# Reshaping a minibinder against an EthD domain-containing protein

The binder covered a mixed surface on the EthD domain-containing protein of an Acidimicrobiales bacterium, where helices bearing aromatic, aliphatic and charged side chains lay beside a short stretch of strand.

Target sequence: MVGPDGPAPVEGEGLGDGPVRLIAFVKRREGTTREEFLEHWRDRHGPLIRDTPGLARHIERYEQMAARPGDRSGWDGVAVQQFRSWSDFVGLLSDPAAAAMRADEEAFLDPASTKVVFTADRVVVIGDDALTSDVEMTLDEPVTPLDELSPEGGREPRERSR

Starting minibinder, 85 residues: MMSVEEAYKEGDKILEKIPKQAPVSIYGKLLEVAKILKENGVSKKEILKYLYENYYQGVRKEPEFQEDHAKVILSLLKKVEEELK

The two are predicted to dock like this:
Amino acid sequence: MVGPDGPAPVEGEGLGDGPVRLIAFVKRREGTTREEFLEHWRDRHGPLIRDTPGLARHIERYEQMAARPGDRSGWDGVAVQQFRSWSDFVGLLSDPAAAAMRADEEAFLDPASTKVVFTADRVVVIGDDALTSDVEMTLDEPVTPLDELSPEGGREPRERSR
Amino acid sequence: MMSVEEAYKEGDKILEKIPKQAPVSIYGKLLEVAKILKENGVSKKEILKYLYENYYQGVRKEPEFQEDHAKVILSLLKKVEEELK
């Protein structure tokens, strides 16, 4: 890449093959409401990425986490993106289909405000990897009030002592 | 069209506008600059040197510089080189 008299840049092949996770903190484009931002992000940007093979094929996992109503941090949302390798991440960024993704981002994001953290290995301190709705207790049946069920004591003592 | 000098000045304007931490925009803008320079007679070798010296080195000077981000940018410059064939 660099000629004999030029500086010797770090080679791109120095990227590891390990998984990549990045966390992006985003702000909405000036002049958009929070509702307009959230609708565009969820209903247009996400599906664009999911439904475009030149984008989706590079991505192992993509999550959007909107800031709660009333949040005062100044951020409108957080995106988590996971790739099987650095090559997949670079592949996403350089795919011809990425032009549509970039154009769509300019419609609802402020890219100059975006902050990105590339994270190391995840350590789970509390909880496990199966923290999804299918591992939570869900009441799909009518709830029986505890007061209606409390007379297990209706067993023996009613007849004898009392 | 443009002189070589005018092409470099246009490249400078585009590079100054690249968001430093919005990675999805970086490749497209680097490629745009590279194509402008190539169309105006700048060799591939000089184009890559220009992008390295006038974009990549600026990123390394940012207070929030990240080594992994720098490696991504160098990988993107390699993709630009491949596209210029």
């Amino acid at each position: 890449m660099v000629g004999p008299d030029g500086p010797a840049p770090v080679e791109g092949e120095g990227l590891g093959d390990g998984p990549v996770r990045l966390i992006a903190f985003v702000k909405r484009r000036e002049g958009t409401t929070r509702e307009e931002f959230l609708e565009h992000w969820r209903d247009r940007h996400g599906p664009l990425i999911r439904d475009t093979p030149g984008l989706a094929r590079h991505i192992e996992r993509y999550e959007q986490m909107a800031a709660r109503p009333g949040d005062r941090s100044g951020w409108d949302g957080v995106a988590v993106q996971q790739f099987r390798s650095w090559s997949d991440f670079v592949g996403l960024l350089s795919d011809p289909a990425a032009a549509a993704m970039r154009a769509d981002e300019e419609a609802f994001l402020d890219p100059a405000s975006t902050k990105v953290v590339f994270t190391a290995d995840r350590v789970v301190v509390i909880g496990d990897d199966a923290l999804t709705s299918d591992v939570e207790m869900t009441l799909d049946e009518p709830v029986t009030p505890l007061d209606e069920l409390s007379p297990e004591g209706g067993r023996e003592p009613r007849e004898r002592s009392r | 069209m443009m002189s070589v000098e005018e092409a470099y000045k246009e490249g400078d304007k585009i590079l100054e506008k690249i968001p430093k931490q919005a990675p999805v925009s970086i490749y497209g803008k680097l490629l745009e600059v590279a194509k402008i320079l190539k169309e105006n007679g700048v060799s591939k070798k000089e184009i890559l040197k220009y992008l390295y010296e006038n974009y990549y080195q600026g990123v390394r000077k940012e207070p929030e510089f990240q080594e992994d981000h720098a490696k991504v940018i160098l990988s993107l410059l390699k993709k630009v080189e491949e596209e210029l064939k």

Every structure and binding effect described here was predicted by computation, not measured. A script chose the changes and applied them to the incumbent, meaning the best design so far.

## Binder helix 2 and the loop before it

With p.Tyr27Glu, predicted binding was much weaker. The binder's Tyr27, in helix 2, had rested against target Leu93 and Ser94, and the variant could not be placed reliably on the target. A short, charged side chain was probably a poor substitute for an aromatic ring covering leucine.

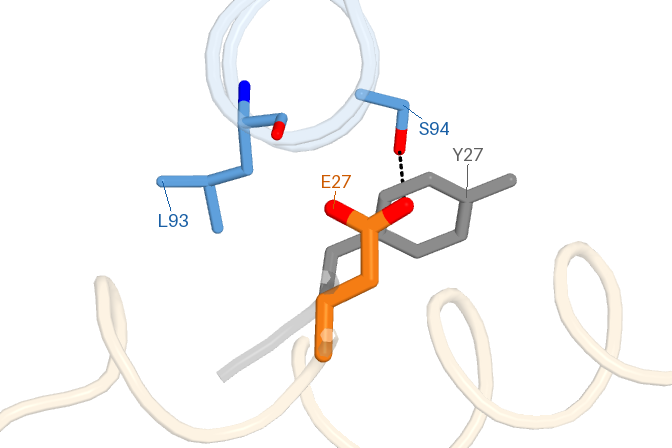
The p.Tyr27Glu change beside target Leu93 and Ser94, with the old side chain gray, the new one orange and target residues blue. Dashes in these pictures mark polar contacts in a single prediction; some don't hold up in repeat predictions, and the text doesn't count them.

The design combining p.Gln21Glu and p.Ala22Phe was expected to be a weaker binder. In the binder's loop, Gln21 had contacted target Lys115 and hydrogen-bonded to the Val116 backbone, whereas glutamate only grazed Thr114 and Lys115. Binder residue 22 left target Pro111 for Phe89, Leu93 and Phe118. The binder shifted, and its Pro19 and Pro23 lost target Pro111 and Leu93, respectively. These losses may have outweighed the new aromatic packing, but neither change could be blamed alone.

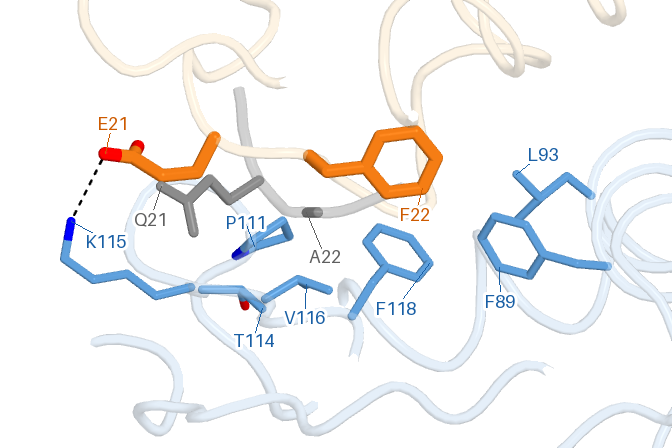
The p.Gln21Glu and p.Ala22Phe changes, with target residues including Phe89, Pro111, Lys115 and Val116.

## Binder helix 4

Predicted affinity decreased with p.Leu74Phe. The binder's Leu74 had only brushed target Glu11, and phenylalanine found no lasting partner. Elsewhere, binder Gln21 lost its hydrogen bond to target Val116, suggesting that the bulkier ring disturbed the fit indirectly.

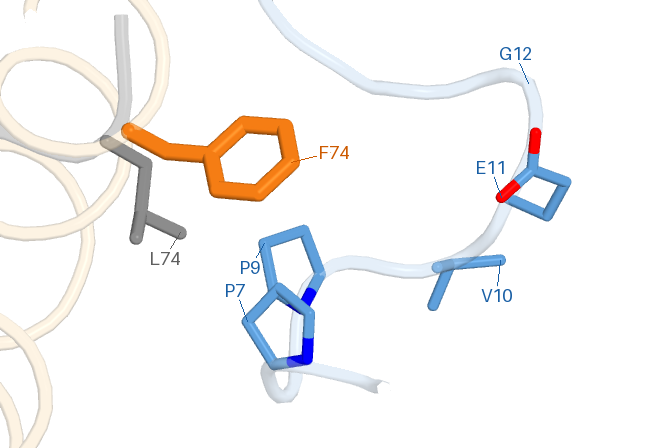
The p.Leu74Phe change near target Pro7, Pro9, Val10, Glu11 and Gly12.

The change p.Lys79Asp was predicted to be severely damaging. Binder Lys79 had lain against target Val90 and Ser94, and with aspartate no dependable complex emerged. Lysine's long hydrocarbon stem can pack against nonpolar groups, so lost reach may have mattered as much as reversed charge.

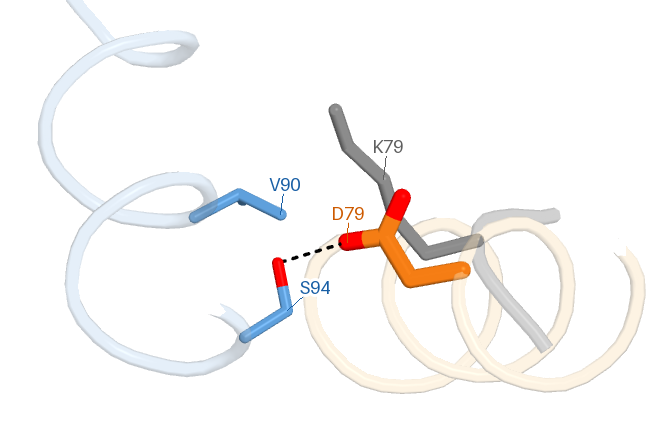
The p.Lys79Asp change beside target Val90 and Ser94.

The p.Glu81Val design was expected to be a far weaker binder. Binder Glu81 had made only glancing contact with target Met1, yet valine left the binding arrangement uncertain. That contact did not explain so large an effect, although valine's low preference for helices might have contributed.

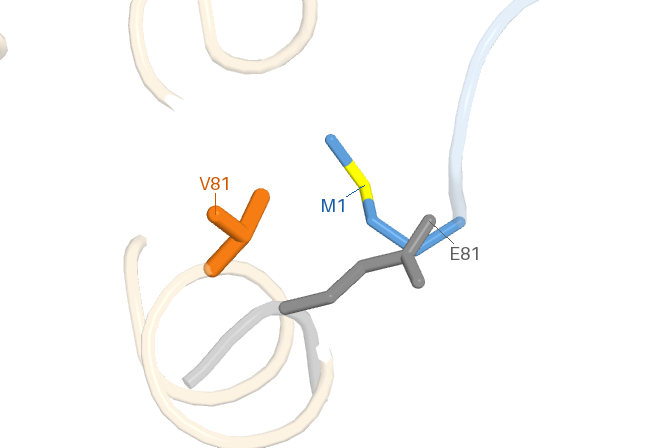
The p.Glu81Val change near target Met1.

With p.Leu76Lys, predicted affinity decreased sharply. The binder's Leu76 had nestled against the target's Leu93, and the lysine variant had no convincing placement. The likely cost was putting a charge where nonpolar side chains had met.

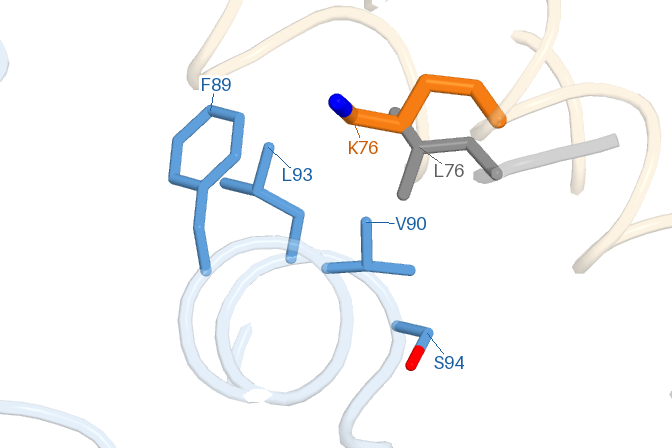
The p.Leu76Lys change facing target Phe89, Val90, Leu93 and Ser94.

At the same position, p.Leu76Arg made predicted binding much weaker. Once the leucine facing target Leu93 was replaced, there was again no trustworthy model of the complex. Arginine's broader charged group apparently suited this patch no better than lysine's amine.

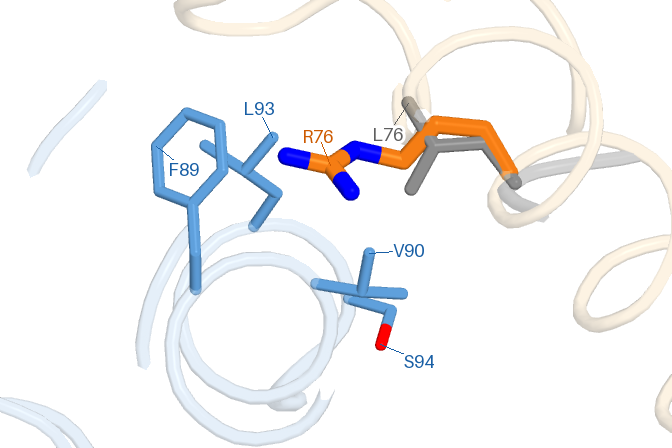
The p.Leu76Arg variant laid onto the incumbent's pose, with target Phe89, Val90, Leu93 and Ser94.

The change p.Glu81Asp was predicted to be damaging. Aspartate kept the charge but gave up the faint contact with target Met1, while binder Gln21 lost both its packing against target Lys115 and its bond to Val116. Negative charge alone therefore seemed insufficient at binder position 81.

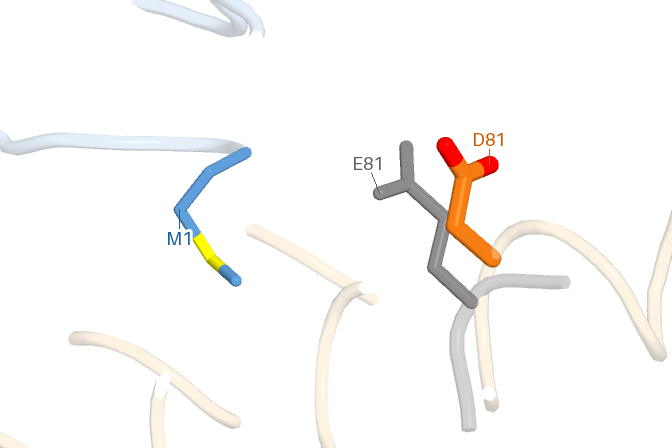
The p.Glu81Asp change near target Met1.

## The rim of the interface

Predicted binding was weaker with p.Glu64Gln. The binder's loop residue Glu64 had lightly touched target Lys115, whereas glutamine held no persistent contact, and binder Ala22 parted from target Pro111. Because the two side chains are similar in size, lost attraction to the positive lysine was a plausible cause.

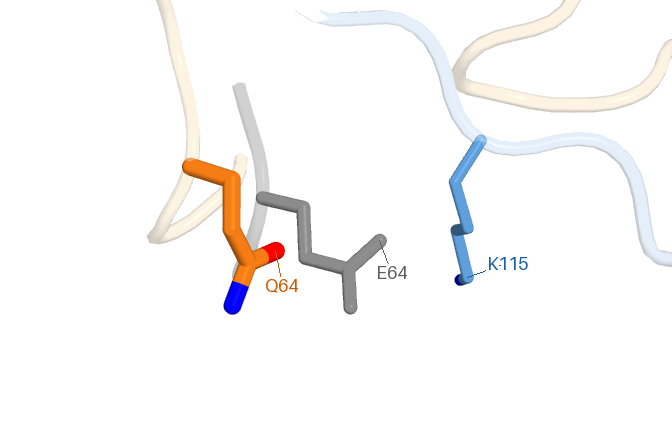
The p.Glu64Gln change near target Lys115.

Together, p.Lys45Arg and p.Glu81Met decreased predicted affinity. Binder Lys45, in helix 3, had skimmed target Gly3 and Pro4, as binder Glu81 had target Met1, and neither replacement engaged the target steadily. Some packing appeared elsewhere, but binder Pro19 lost target Pro111, and binder Gln21 lost its backbone partner. The effects of the two changes could not be separated, and the starting design remained the incumbent.

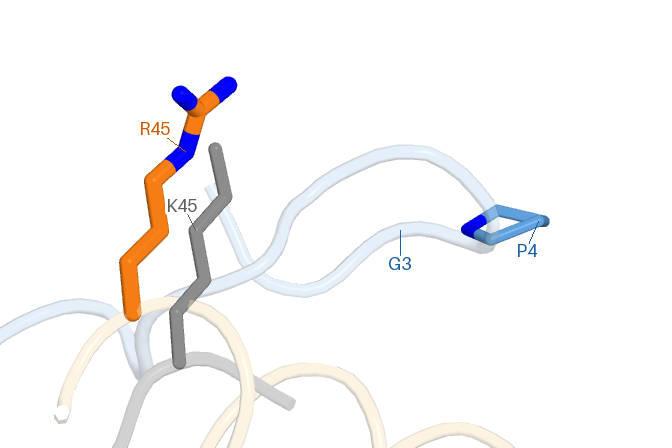
The p.Lys45Arg change near target Gly3 and Pro4.

## The start of binder helix 2 and the target strand

With p.Ser25His, predicted binding was stronger. Binder Ser25 had scarcely reached target Arg102, whereas histidine lay against Arg102, Glu106 and Pro111 and hydrogen-bonded to Glu105. A larger polar ring probably suited this charged patch by offering both packing and hydrogen bonding. Binder Lys78 also gained a salt bridge to target Glu11, while binder Val24 lost target Met101. This design became the incumbent.

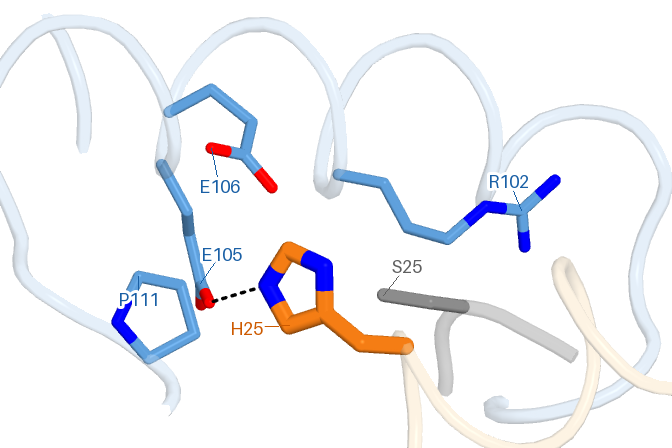
The p.Ser25His change among target Arg102, Glu105, Glu106 and Pro111.

The pair p.Pro23Phe and p.Val24Ser was predicted to be advantageous. At binder position 23, phenylalanine kept proline's contacts with target Phe89 and Leu93 and extended to Val116 and Phe118. At position 24, valine's packing against target Arg102 gave way to a serine hydrogen bond with Glu105. The binder shifted and its Lys78 salt bridge disappeared. Fuller hydrophobic packing, a better polar match or both could have explained the gain. Both changes were carried forward alongside His25.

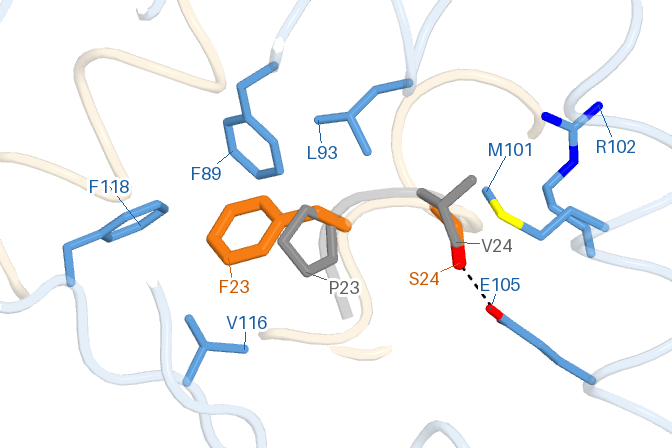
The p.Pro23Phe and p.Val24Ser changes, with target residues including Phe89, Leu93, Arg102, Glu105 and Phe118.

The p.Pro19Thr design was expected to be a weaker binder than that incumbent. Threonine in the binder's loop retained target Pro111 and added Ala112, and neighboring binder residues gained packing too. The contacts thus did not explain the result, though proline's rigidity may have helped to shape the loop. Proline was kept.

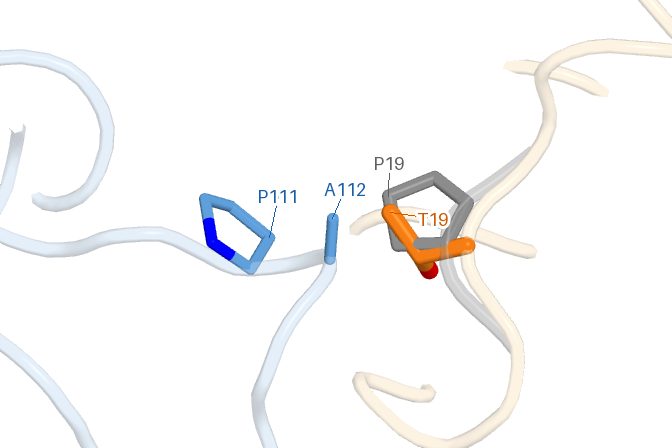
The p.Pro19Thr change beside target Pro111 and Ala112.

Predicted affinity increased with p.Gln21His. Histidine preserved glutamine's contact with target Lys115 and its hydrogen bond to the Val116 backbone, while adding packing against Thr114 and Val116. The binder moved, and its Ser24 switched hydrogen-bond partners from target Glu105 to Arg102. The ring seemingly covered more of the strand without sacrificing the polar link. This design became the incumbent.

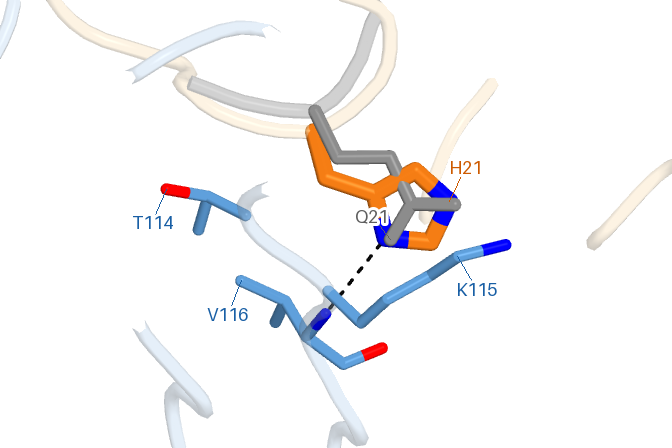
The p.Gln21His change alongside target Thr114, Lys115 and Val116.

## The target helix around Leu93

The change p.Leu76Gly was predicted to be highly damaging. Without a side chain, binder position 76 no longer reached target Leu93. Nearby, binder Val72 lost target Leu15 and Phe89, and binder Asp68 exchanged target Trp86 for Leu15. Glycine probably left a gap and may have loosened helix 4. Together with the lysine and arginine results, this suggested a need for nonpolar bulk here. The incumbent was retained.

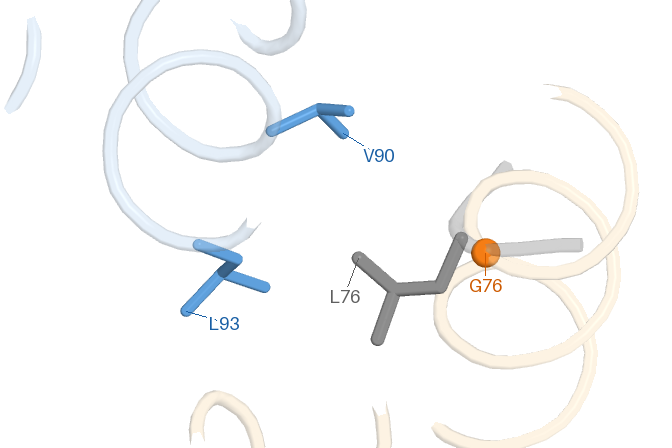
The p.Leu76Gly change facing target Val90 and Leu93.

## The interface as a whole

The best design overall carried p.Gln21His, p.Pro23Phe, p.Val24Ser and p.Ser25His. Its predicted binding was much stronger than that of the starting design, and its interface was modelled with confidence.

Final sequence: MMSVEEAYKEGDKILEKIPKHAFSHIYGKLLEVAKILKENGVSKKEILKYLYENYYQGVRKEPEFQEDHAKVILSLLKKVEEELK

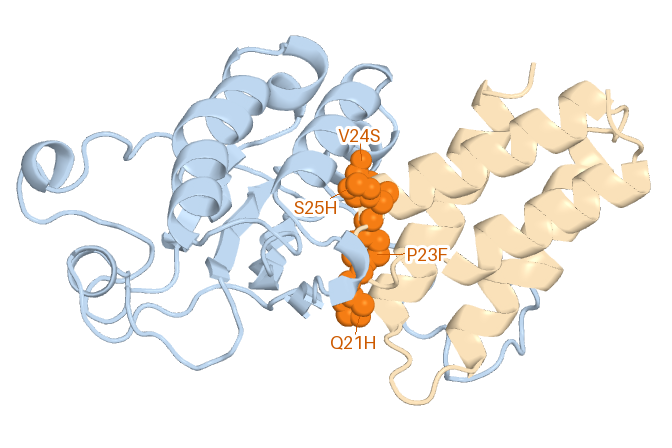
The whole final complex, with the target pale blue, the binder pale orange and side chains that differ from the start as orange spheres.

The predictions favored a binder that covered the target's hydrophobic patch around Phe89, Val90 and Leu93 with substantial nonpolar surface. The binder supplied this through the ring of Tyr27, the aliphatic Leu76 and probably the long stem of Lys79, while its Phe23 extended the coverage to target Val116 and Phe118.

Beside that patch, the predictions favored side chains able both to pack and to hydrogen-bond: binder His21 against the target strand, and binder His25 against target Arg102, Glu105 and Glu106. The binder's small, polar Ser24 fitted this pattern, although it was introduced only together with Phe23. Proline was preferred at binder position 19, and glutamate at position 64, which formed a salt bridge with target Lys115 in the final model.

The changes to avoid, according to the predictions, were acidic residues at binder positions 27 and 79, and a positive charge or glycine at 76. The replacements tried at 74 and 81 were also disfavored, so slight contact with the target did not make a position safe to change.